Engineer: The target is a DUF4325 domain-containing protein from Clostridium, possibly just one domain of it, and the binder is an antibody Fv.

Target: MKEILVKEVLGVNISAEDAIILKEMMNIDLGNNIVLDFKDIKDVPVAFFSSLLTETICKKGRDYVSEHLVVQNLSDIQAFRRVLLGTSCC

Starting binder: VH: QVQLVQSGAEVKETGESLNISCKVSGNSFTNYYISWVRQMPGNGLEWMGRITTYIDYANYRPSFQGHVTISADKSTSTAYLQWRSLKASDTAMYYCARPLPTPSGVYFPNSAFDIWGQGTMVTVSS VL: EIVMTQSPLTLPVTPGAPASISCRSSQSLLDGDGDSLLDWYLQKPGQSPQLLIYLASNRASGVPDRFSGSGSGTDFTLKISRVEAEDVGVYYCMQRLKGIDFGQGTRLEIK

Predicted starting complex, target first:
Amino acid sequence: MKEILVKEVLGVNISAEDAIILKEMMNIDLGNNIVLDFKDIKDVPVAFFSSLLTETICKKGRDYVSEHLVVQNLSDIQAFRRVLLGTSCC
Amino acid sequence: QVQLVQSGAEVKETGESLNISCKVSGNSFTNYYISWVRQMPGNGLEWMGRITTYIDYANYRPSFQGHVTISADKSTSTAYLQWRSLKASDTAMYYCARPLPTPSGVYFPNSAFDIWGQGTMVTVSS
Amino acid sequence: EIVMTQSPLTLPVTPGAPASISCRSSQSLLDGDGDSLLDWYLQKPGQSPQLLIYLASNRASGVPDRFSGSGSGTDFTLKISRVEAEDVGVYYCMQRLKGIDFGQGTRLEIK
Repeated sequence: MKEILVKEVLGVNISAEDAIILKEMMNIDLGNNIVLDFKDIKDVPVAFFSSLLTETICKKGRDYVSEHLVVQNLSDIQAFRRVLLGTSCC
Repeated sequence: QVQLVQSGAEVKETGESLNISCKVSGNSFTNYYISWVRQMPGNGLEWMGRITTYIDYANYRPSFQGHVTISADKSTSTAYLQWRSLKASDTAMYYCARPLPTPSGVYFPNSAFDIWGQGTMVTVSS
Repeated sequence: EIVMTQSPLTLPVTPGAPASISCRSSQSLLDGDGDSLLDWYLQKPGQSPQLLIYLASNRASGVPDRFSGSGSGTDFTLKISRVEAEDVGVYYCMQRLKGIDFGQGTRLEIK
């Protein structure tokens, strides 16, 4: 289990390109449980979550992602929900 | 101090609908993972599925997919297990359960179950 | 789906004697950090299940130290160093690496 304070890894200004850094740290494909804590981050774009999660959702399924990833202190949980539930693959 | 309080026992006939509930009391409903576990008479425990309430997403064991609906109402801190059409084989004890938090107070959906409801006995006669 | 197989299915024990319950999984339960995602529960007669051991070897809060868990990967053991009358019930192992699956249960009885 890994707890990641996002501001310490990416700073408080999040872009979609930053997702690759976080994805490499998460190793979620290896069955790890991951907490992403967005404390003190005001705006996280939908594109960030798309970049972060789409490959894993397509490879492992949305059940897998929902079981292994916890998001905390996110100001707009609907951005995360939209990506998790709305991603279409192949 | 957190408790999972389930609705009372049910006696039903095949083909009827049913909704049983699991209310979180004590602390707020901020820990958003409730699982349902079935125990048929004389048998062991079987995980049915889980609701992740803050994104309104239910995961199911494949054998229960389409037969039951798992849902939650955040405003009442209550999770639900629902049948549209009961079968005699649905006769069982049903438990709700909540995950053990980490030492830092984080809840994962795939944690051990440390708090269980008292159970709801459902009896379905043909 | 990971098949969880417990043995024995019924375990009669003399009070004060040790007891050992085996749980075997059809797949390794190791995660990427090397933890084994296996837990043990006790269901006493007429009660809800209660957590005994999590992550193969960690005792849950309030569980007496006569209970211990060991094993890794696919083979796990729950031990009770000295069985007491209050230990009667059904013991279940549970995997949580990939979905959730319980073992079929081991009924501990005092003879």

Where does the antibody sit?

Analyst: Across a helical surface including Asp63, Glu67, Ile77 and Leu85, strands carrying Val35, Val70 and Val71, and loops around Met1 and Gly31. Target residues have no prefix, while H: and L: mark the binder's heavy and light chains, each numbered sequentially. All structures and binding changes here come from a model's predictions, not from measurements.

Engineer: True or false: H:Phe108→Ile would boost the predicted affinity.

Analyst: True, it goes up, and this mutant becomes the parent sequence. In CDR-H3, the phenylalanine lies against Met1, Asn33, Ile34, Val35 and Val70, while isoleucine keeps only Asn33 and Val70. Contacts alone don't explain the gain, though a compact, branched side chain may fit these strands more comfortably than a ring.

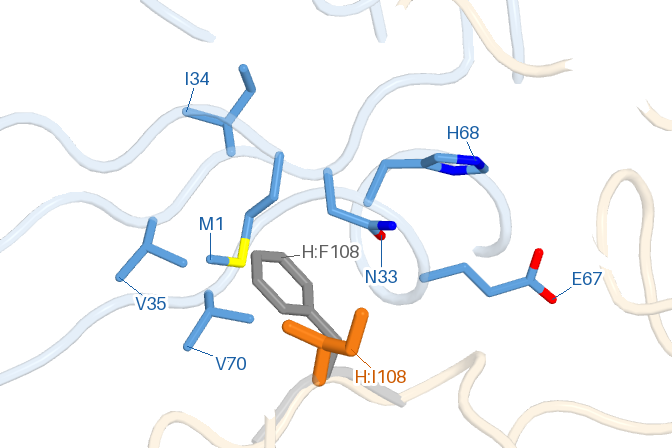
H:Phe108→Ile, with the old side chain in gray, the new in orange, and target residues including Asn33, Val35 and Val70 in blue. These views use one predicted model apiece and draw its polar contacts as dashes; the text follows the consensus of the predictions, so the two can differ.

Engineer: Would H:Tyr33→Arg, H:Ile55→Leu, H:Ile108→Phe and L:Asp31→Ile together hurt the binder's grip?

Analyst: Yes, modelled binding weakens. H:Arg33 only grazes Val70, as the tyrosine does, and L:Ile31 gains contact with Gly31. H:Leu55 keeps its backbone hydrogen bond to Arg81 but stops nestling against it. Restoring the ring at H:108 undoes the earlier improvement, making it a suspect, but this mutant cannot assign blame.

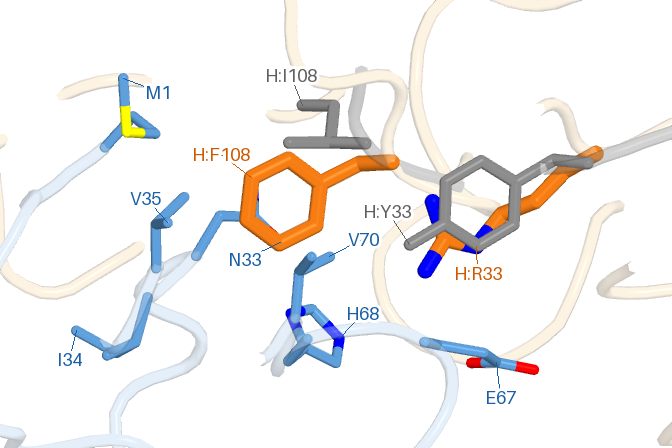
H:Ile108→Phe and H:Tyr33→Arg with target Met1, Val35, His68 and Val70.

Engineer: Is a mutant with H:Tyr33→Ala, H:Asn59→Phe, H:Ser104→His and L:Asp31→Asn expected to keep, gain or lose binding?

Analyst: It is likely to gain, so all four join the parent sequence. In CDR-H2, H:Phe59 trades hydrogen bonds to Asp63 and Ser66 for a ring resting against Asp63 and Glu67. H:His104 keeps serine's hydrogen bond to Glu3 and adds packing there. L:Asn31 bonds to the Gly31 backbone, plausibly because an amide can donate a hydrogen bond where aspartate cannot. H:Ala33 makes no lasting contact. No single mutation can take the credit.

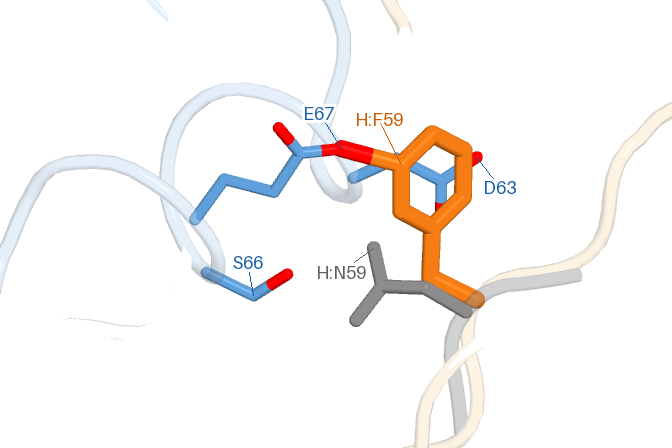
H:Asn59→Phe beside target Asp63, Ser66 and Glu67.

Engineer: Is H:Arg50→Lys with H:Tyr107→Trp, L:Arg96→His and L:Leu97→Ile an upgrade over the parent sequence?

Analyst: No, it's a predicted downgrade. H:Lys50 preserves the salt bridge to Glu67 but loses arginine's packing against it, and the other three positions have little or no target contact. Arginine's broad, flat end may cover Glu67 better, although the other mutations could affect loop shape.

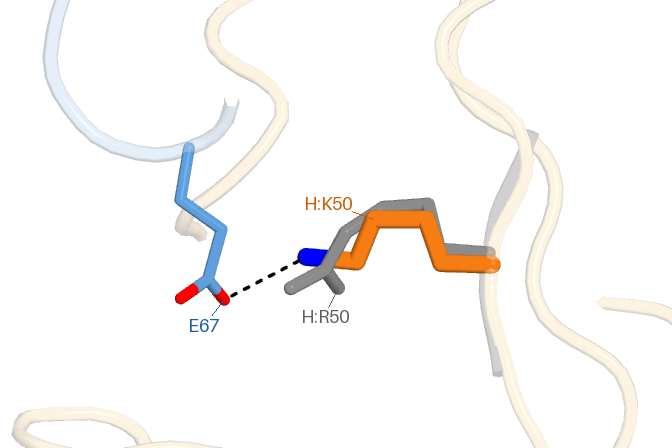
H:Arg50→Lys beside target Glu67.

Engineer: True or false: combining H:Tyr54→Leu, H:Tyr57→Phe, H:Val106→Ala and H:Asn110→Tyr would raise affinity.

Analyst: False; computed affinity falls sharply. H:Leu54 loses the hydrogen bond to the Val71 backbone. H:Phe57 loses its bonds to Asp63 and retains only Leu85 as a contact. H:Tyr110 gives up asparagine's bonds to Asn33 and Glu67, and H:Ala106 no longer reaches Val35. Removing so much polar anchoring from CDR-H2 and CDR-H3 at once probably explains the size of the drop.

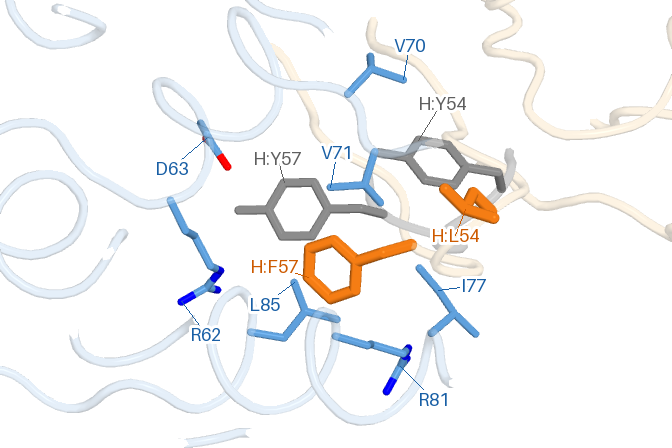
H:Tyr57→Phe and H:Tyr54→Leu with target Asp63, Val71, Ile77 and Leu85.

Engineer: Would H:Phe59→Pro, H:Tyr107→Thr and L:Asp33→Glu loosen the binder's hold?

Analyst: No, binding is expected to hold about steady, and the parent sequence stays. The longer L:Glu33 keeps its bond to the Met1 backbone and adds packing with Met1 and Lys2. H:Pro59 loses Glu67, and H:107 still just brushes Val70. The gains and losses may cancel.

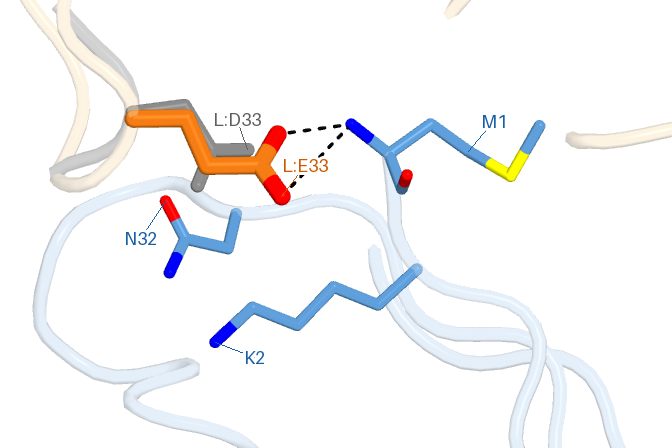
L:Asp33→Glu beside target Met1, Lys2 and Asn32.

Engineer: Should H:Pro109→Ile alone keep, gain or lose binding?

Analyst: It is predicted to lose binding. Isoleucine keeps proline's contact with Glu67 and adds Val70, but H:His104 lets go of Glu3, and H:Ile108 of Val35. Proline restricts the backbone, so replacing it may shift CDR-H3 at its neighbours' expense.

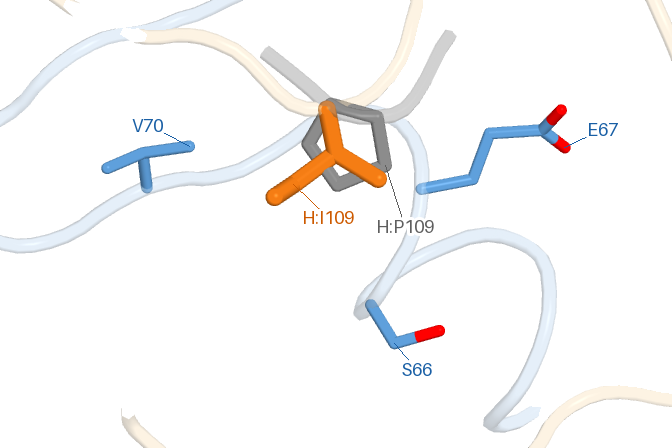
H:Pro109→Ile with target Ser66, Glu67 and Val70.

Engineer: Do H:Asp56→Glu, H:Tyr107→Asp, L:Asn31→Leu and L:Leu37→Tyr amount to an upgrade?

Analyst: No, a large downgrade in modelled binding, even though H:Glu56 forms a new salt bridge with Arg81. L:Leu31 cannot make asparagine's hydrogen bond to Gly31, while H:Asp107 and L:Tyr37 hardly meet the target. H:Ile108, H:Pro109 and H:Asn110 all lose contacts, which suggests a disturbed CDR-H3.

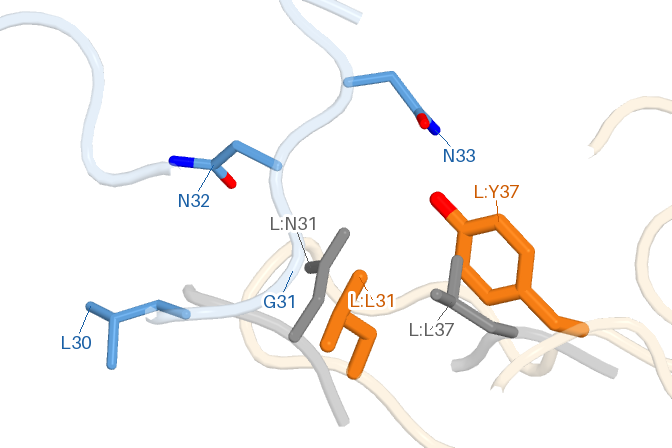
L:Asn31→Leu and L:Leu37→Tyr with target Leu30, Gly31, Asn32 and Asn33.

Engineer: True or false: H:Ile108→Phe by itself would boost affinity.

Analyst: False; predicted affinity goes down. In this parent sequence, isoleucine already reaches Met1, Asn33, Val35 and Val70. The ring adds Ile34 and His68, and the bonds of H:Asn110 rearrange, but H:Tyr54 loses packing with Val71 and H:Val106 with Gln72. As in the first mutant, touching more residues from this position doesn't mean a better fit.

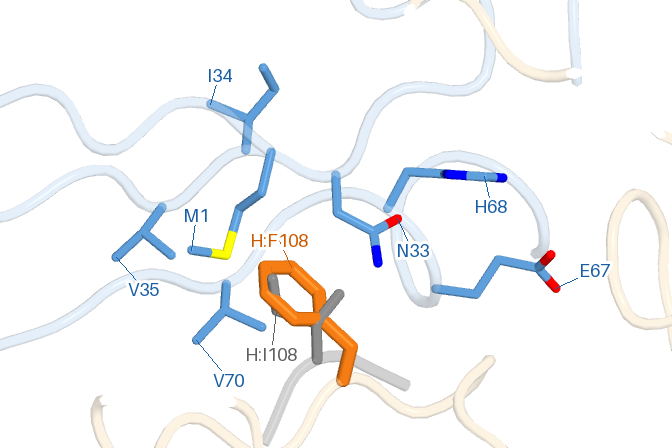
H:Ile108→Phe among target Met1, Ile34, Val35, His68 and Val70.

Engineer: Would H:Tyr54→Phe hurt the grip?

Analyst: Yes, it weakens computed binding. The ring still lies against Val70 and Ile77, but both the packing with Val71 and the hydrogen bond to its backbone disappear. Only the hydroxyl is removed, so that group probably pins CDR-H2 to the strand.

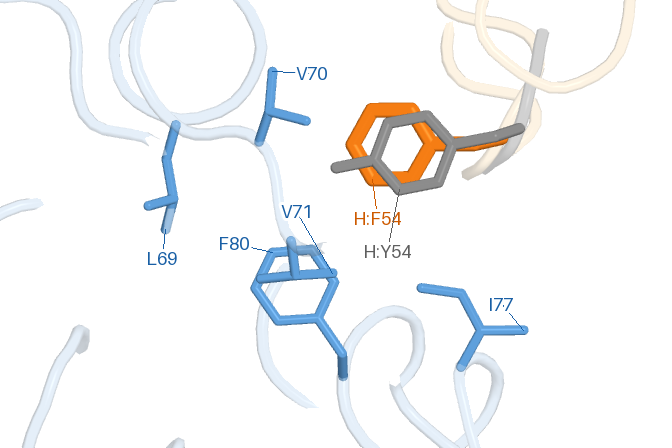
H:Tyr54→Phe beside target Val70, Val71 and Ile77.

Engineer: What is expected of H:Thr52→Ile, H:Pro109→Ile and L:Leu37→Val: binding kept, gained or lost?

Analyst: Likely gained, and all three enter the parent sequence. H:Ile52 settles against Ser66, which threonine only skims. H:Ile109 again spans Glu67 and Val70, L:Val37 loses a faint contact with Gly31, and the H:Asp56 backbone gains a bond to Arg81. Since H:Pro109→Ile is unfavorable alone, one or both companions seem to accommodate or outweigh it.

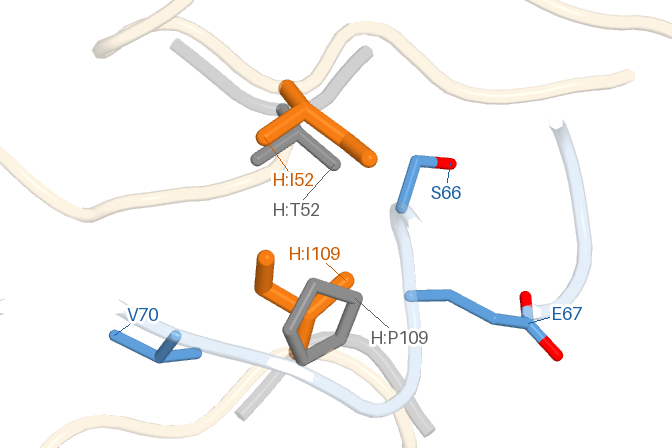
H:Pro109→Ile and H:Thr52→Ile with target Ser66, Glu67 and Val70.

Engineer: Is the mutant with H:Phe29→Ser, H:Phe59→Asn, H:Thr102→Ser and H:Ile108→Tyr an upgrade?

Analyst: No, it's predicted to be a downgrade. H:Asn59 recovers its bonds to Asp63 and Ser66 but leaves Glu67. H:Ser102 swaps Met1 for a bond to Glu3. H:Tyr108 also bonds to Glu3 and presses on Met1 and Val35, which isoleucine now only grazes. Meanwhile H:Asn110 loses its side-chain hold on Glu67 and His68, perhaps because the ring displaces the loop. Any effect from H:29, which has no stable contact, would be indirect.

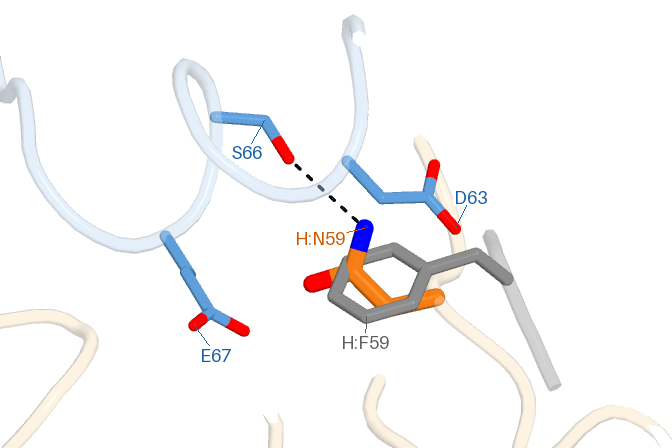
H:Phe59→Asn beside target Asp63, Ser66 and Glu67.

Engineer: True or false: H:Tyr54→Phe, H:Tyr57→Phe and H:Tyr107→Trp would increase affinity.

Analyst: False; expected affinity drops steeply, and the antibody's placement is too uncertain to read new contacts. H:Tyr107 is peripheral, whereas H:Tyr54 and H:Tyr57 bond to Val71 and Asp63, so their missing hydroxyls are the likelier cause.

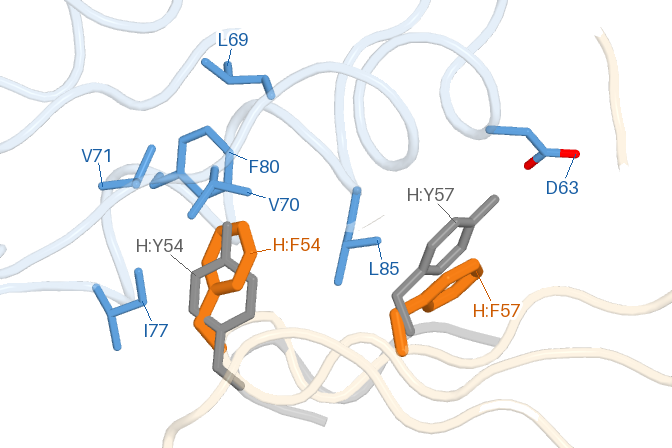
H:Tyr54→Phe and H:Tyr57→Phe with target Asp63, Val71, Ile77 and Leu85.

Engineer: Would H:Tyr54→Phe alone hurt the current parent sequence?

Analyst: Yes, it greatly weakens predicted binding, and no reliable bound arrangement emerges. Removing the hydroxyl that bonds to Val71 costs more than before, so this version of the interface may depend on it more heavily.

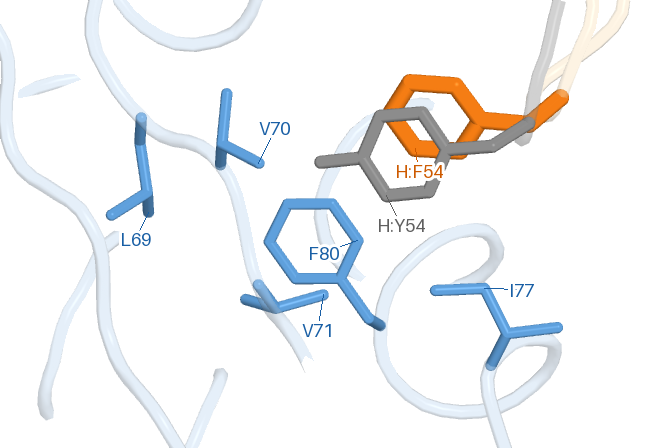
H:Tyr54→Phe with target Val70, Val71, Ile77 and Phe80.

Engineer: Is H:Tyr54→Phe with H:Tyr57→Met and H:Phe59→Tyr expected to keep, gain or lose binding?

Analyst: It is likely to lose a great deal, and again the complex is too uncertain to describe. Methionine lacks the ring and hydroxyl that H:Tyr57 sets against the helices, and a new hydroxyl at H:59 brings no rescue. H:Tyr54→Phe suffices for a large loss, so the other two cannot be judged separately.

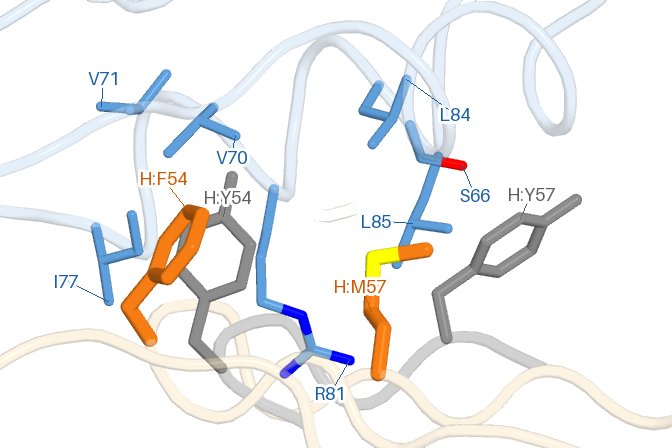
H:Tyr54→Phe and H:Tyr57→Met with target Ser66, Val71, Ile77 and Leu85.

Engineer: Which design comes out best overall?

Analyst: The one carrying H:Tyr33→Ala, H:Thr52→Ile, H:Asn59→Phe, H:Ser104→His, H:Phe108→Ile, H:Pro109→Ile, L:Asp31→Asn and L:Leu37→Val. Its predicted binding is far better than the starting design's, and its interface is modelled with confidence.

Final binder: VH: QVQLVQSGAEVKETGESLNISCKVSGNSFTNYAISWVRQMPGNGLEWMGRIITYIDYAFYRPSFQGHVTISADKSTSTAYLQWRSLKASDTAMYYCARPLPTPHGVYIINSAFDIWGQGTMVTVSS VL: EIVMTQSPLTLPVTPGAPASISCRSSQSLLNGDGDSVLDWYLQKPGQSPQLLIYLASNRASGVPDRFSGSGSGTDFTLKISRVEAEDVGVYYCMQRLKGIDFGQGTRLEIK

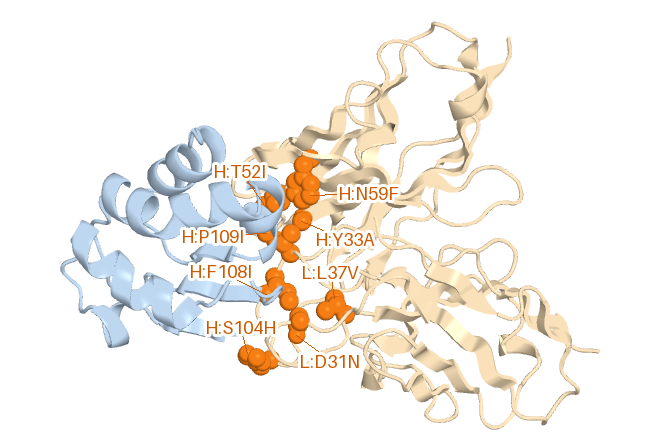
The whole final complex, with the target in pale blue, the binder in pale orange and the side chains that differ from the start as orange spheres.

Engineer: What does this target want from a binder?

Analyst: The predictions most clearly favor tyrosine at H:54, with its ring against Val70 and Ile77 and its hydroxyl at the Val71 backbone. They also prefer compact isoleucine to an aromatic ring at H:108.

Less certainly, because these positions change only in groups, they favor tyrosine at H:57 to bond with Asp63, and arginine at H:50 and asparagine at H:110 to hold Glu67. The same goes for hydrophobic H:Ile52 and H:Phe59 along the helix, and for hydrogen-bonding H:His104 and L:Asn31 near Glu3 and Gly31. H:Ile109 is favored only alongside its companion mutations.

They argue against stripping the CDR-H2 tyrosine hydroxyls, putting a ring at H:108, or gaining a new contact at the cost of those CDR-H3 already makes.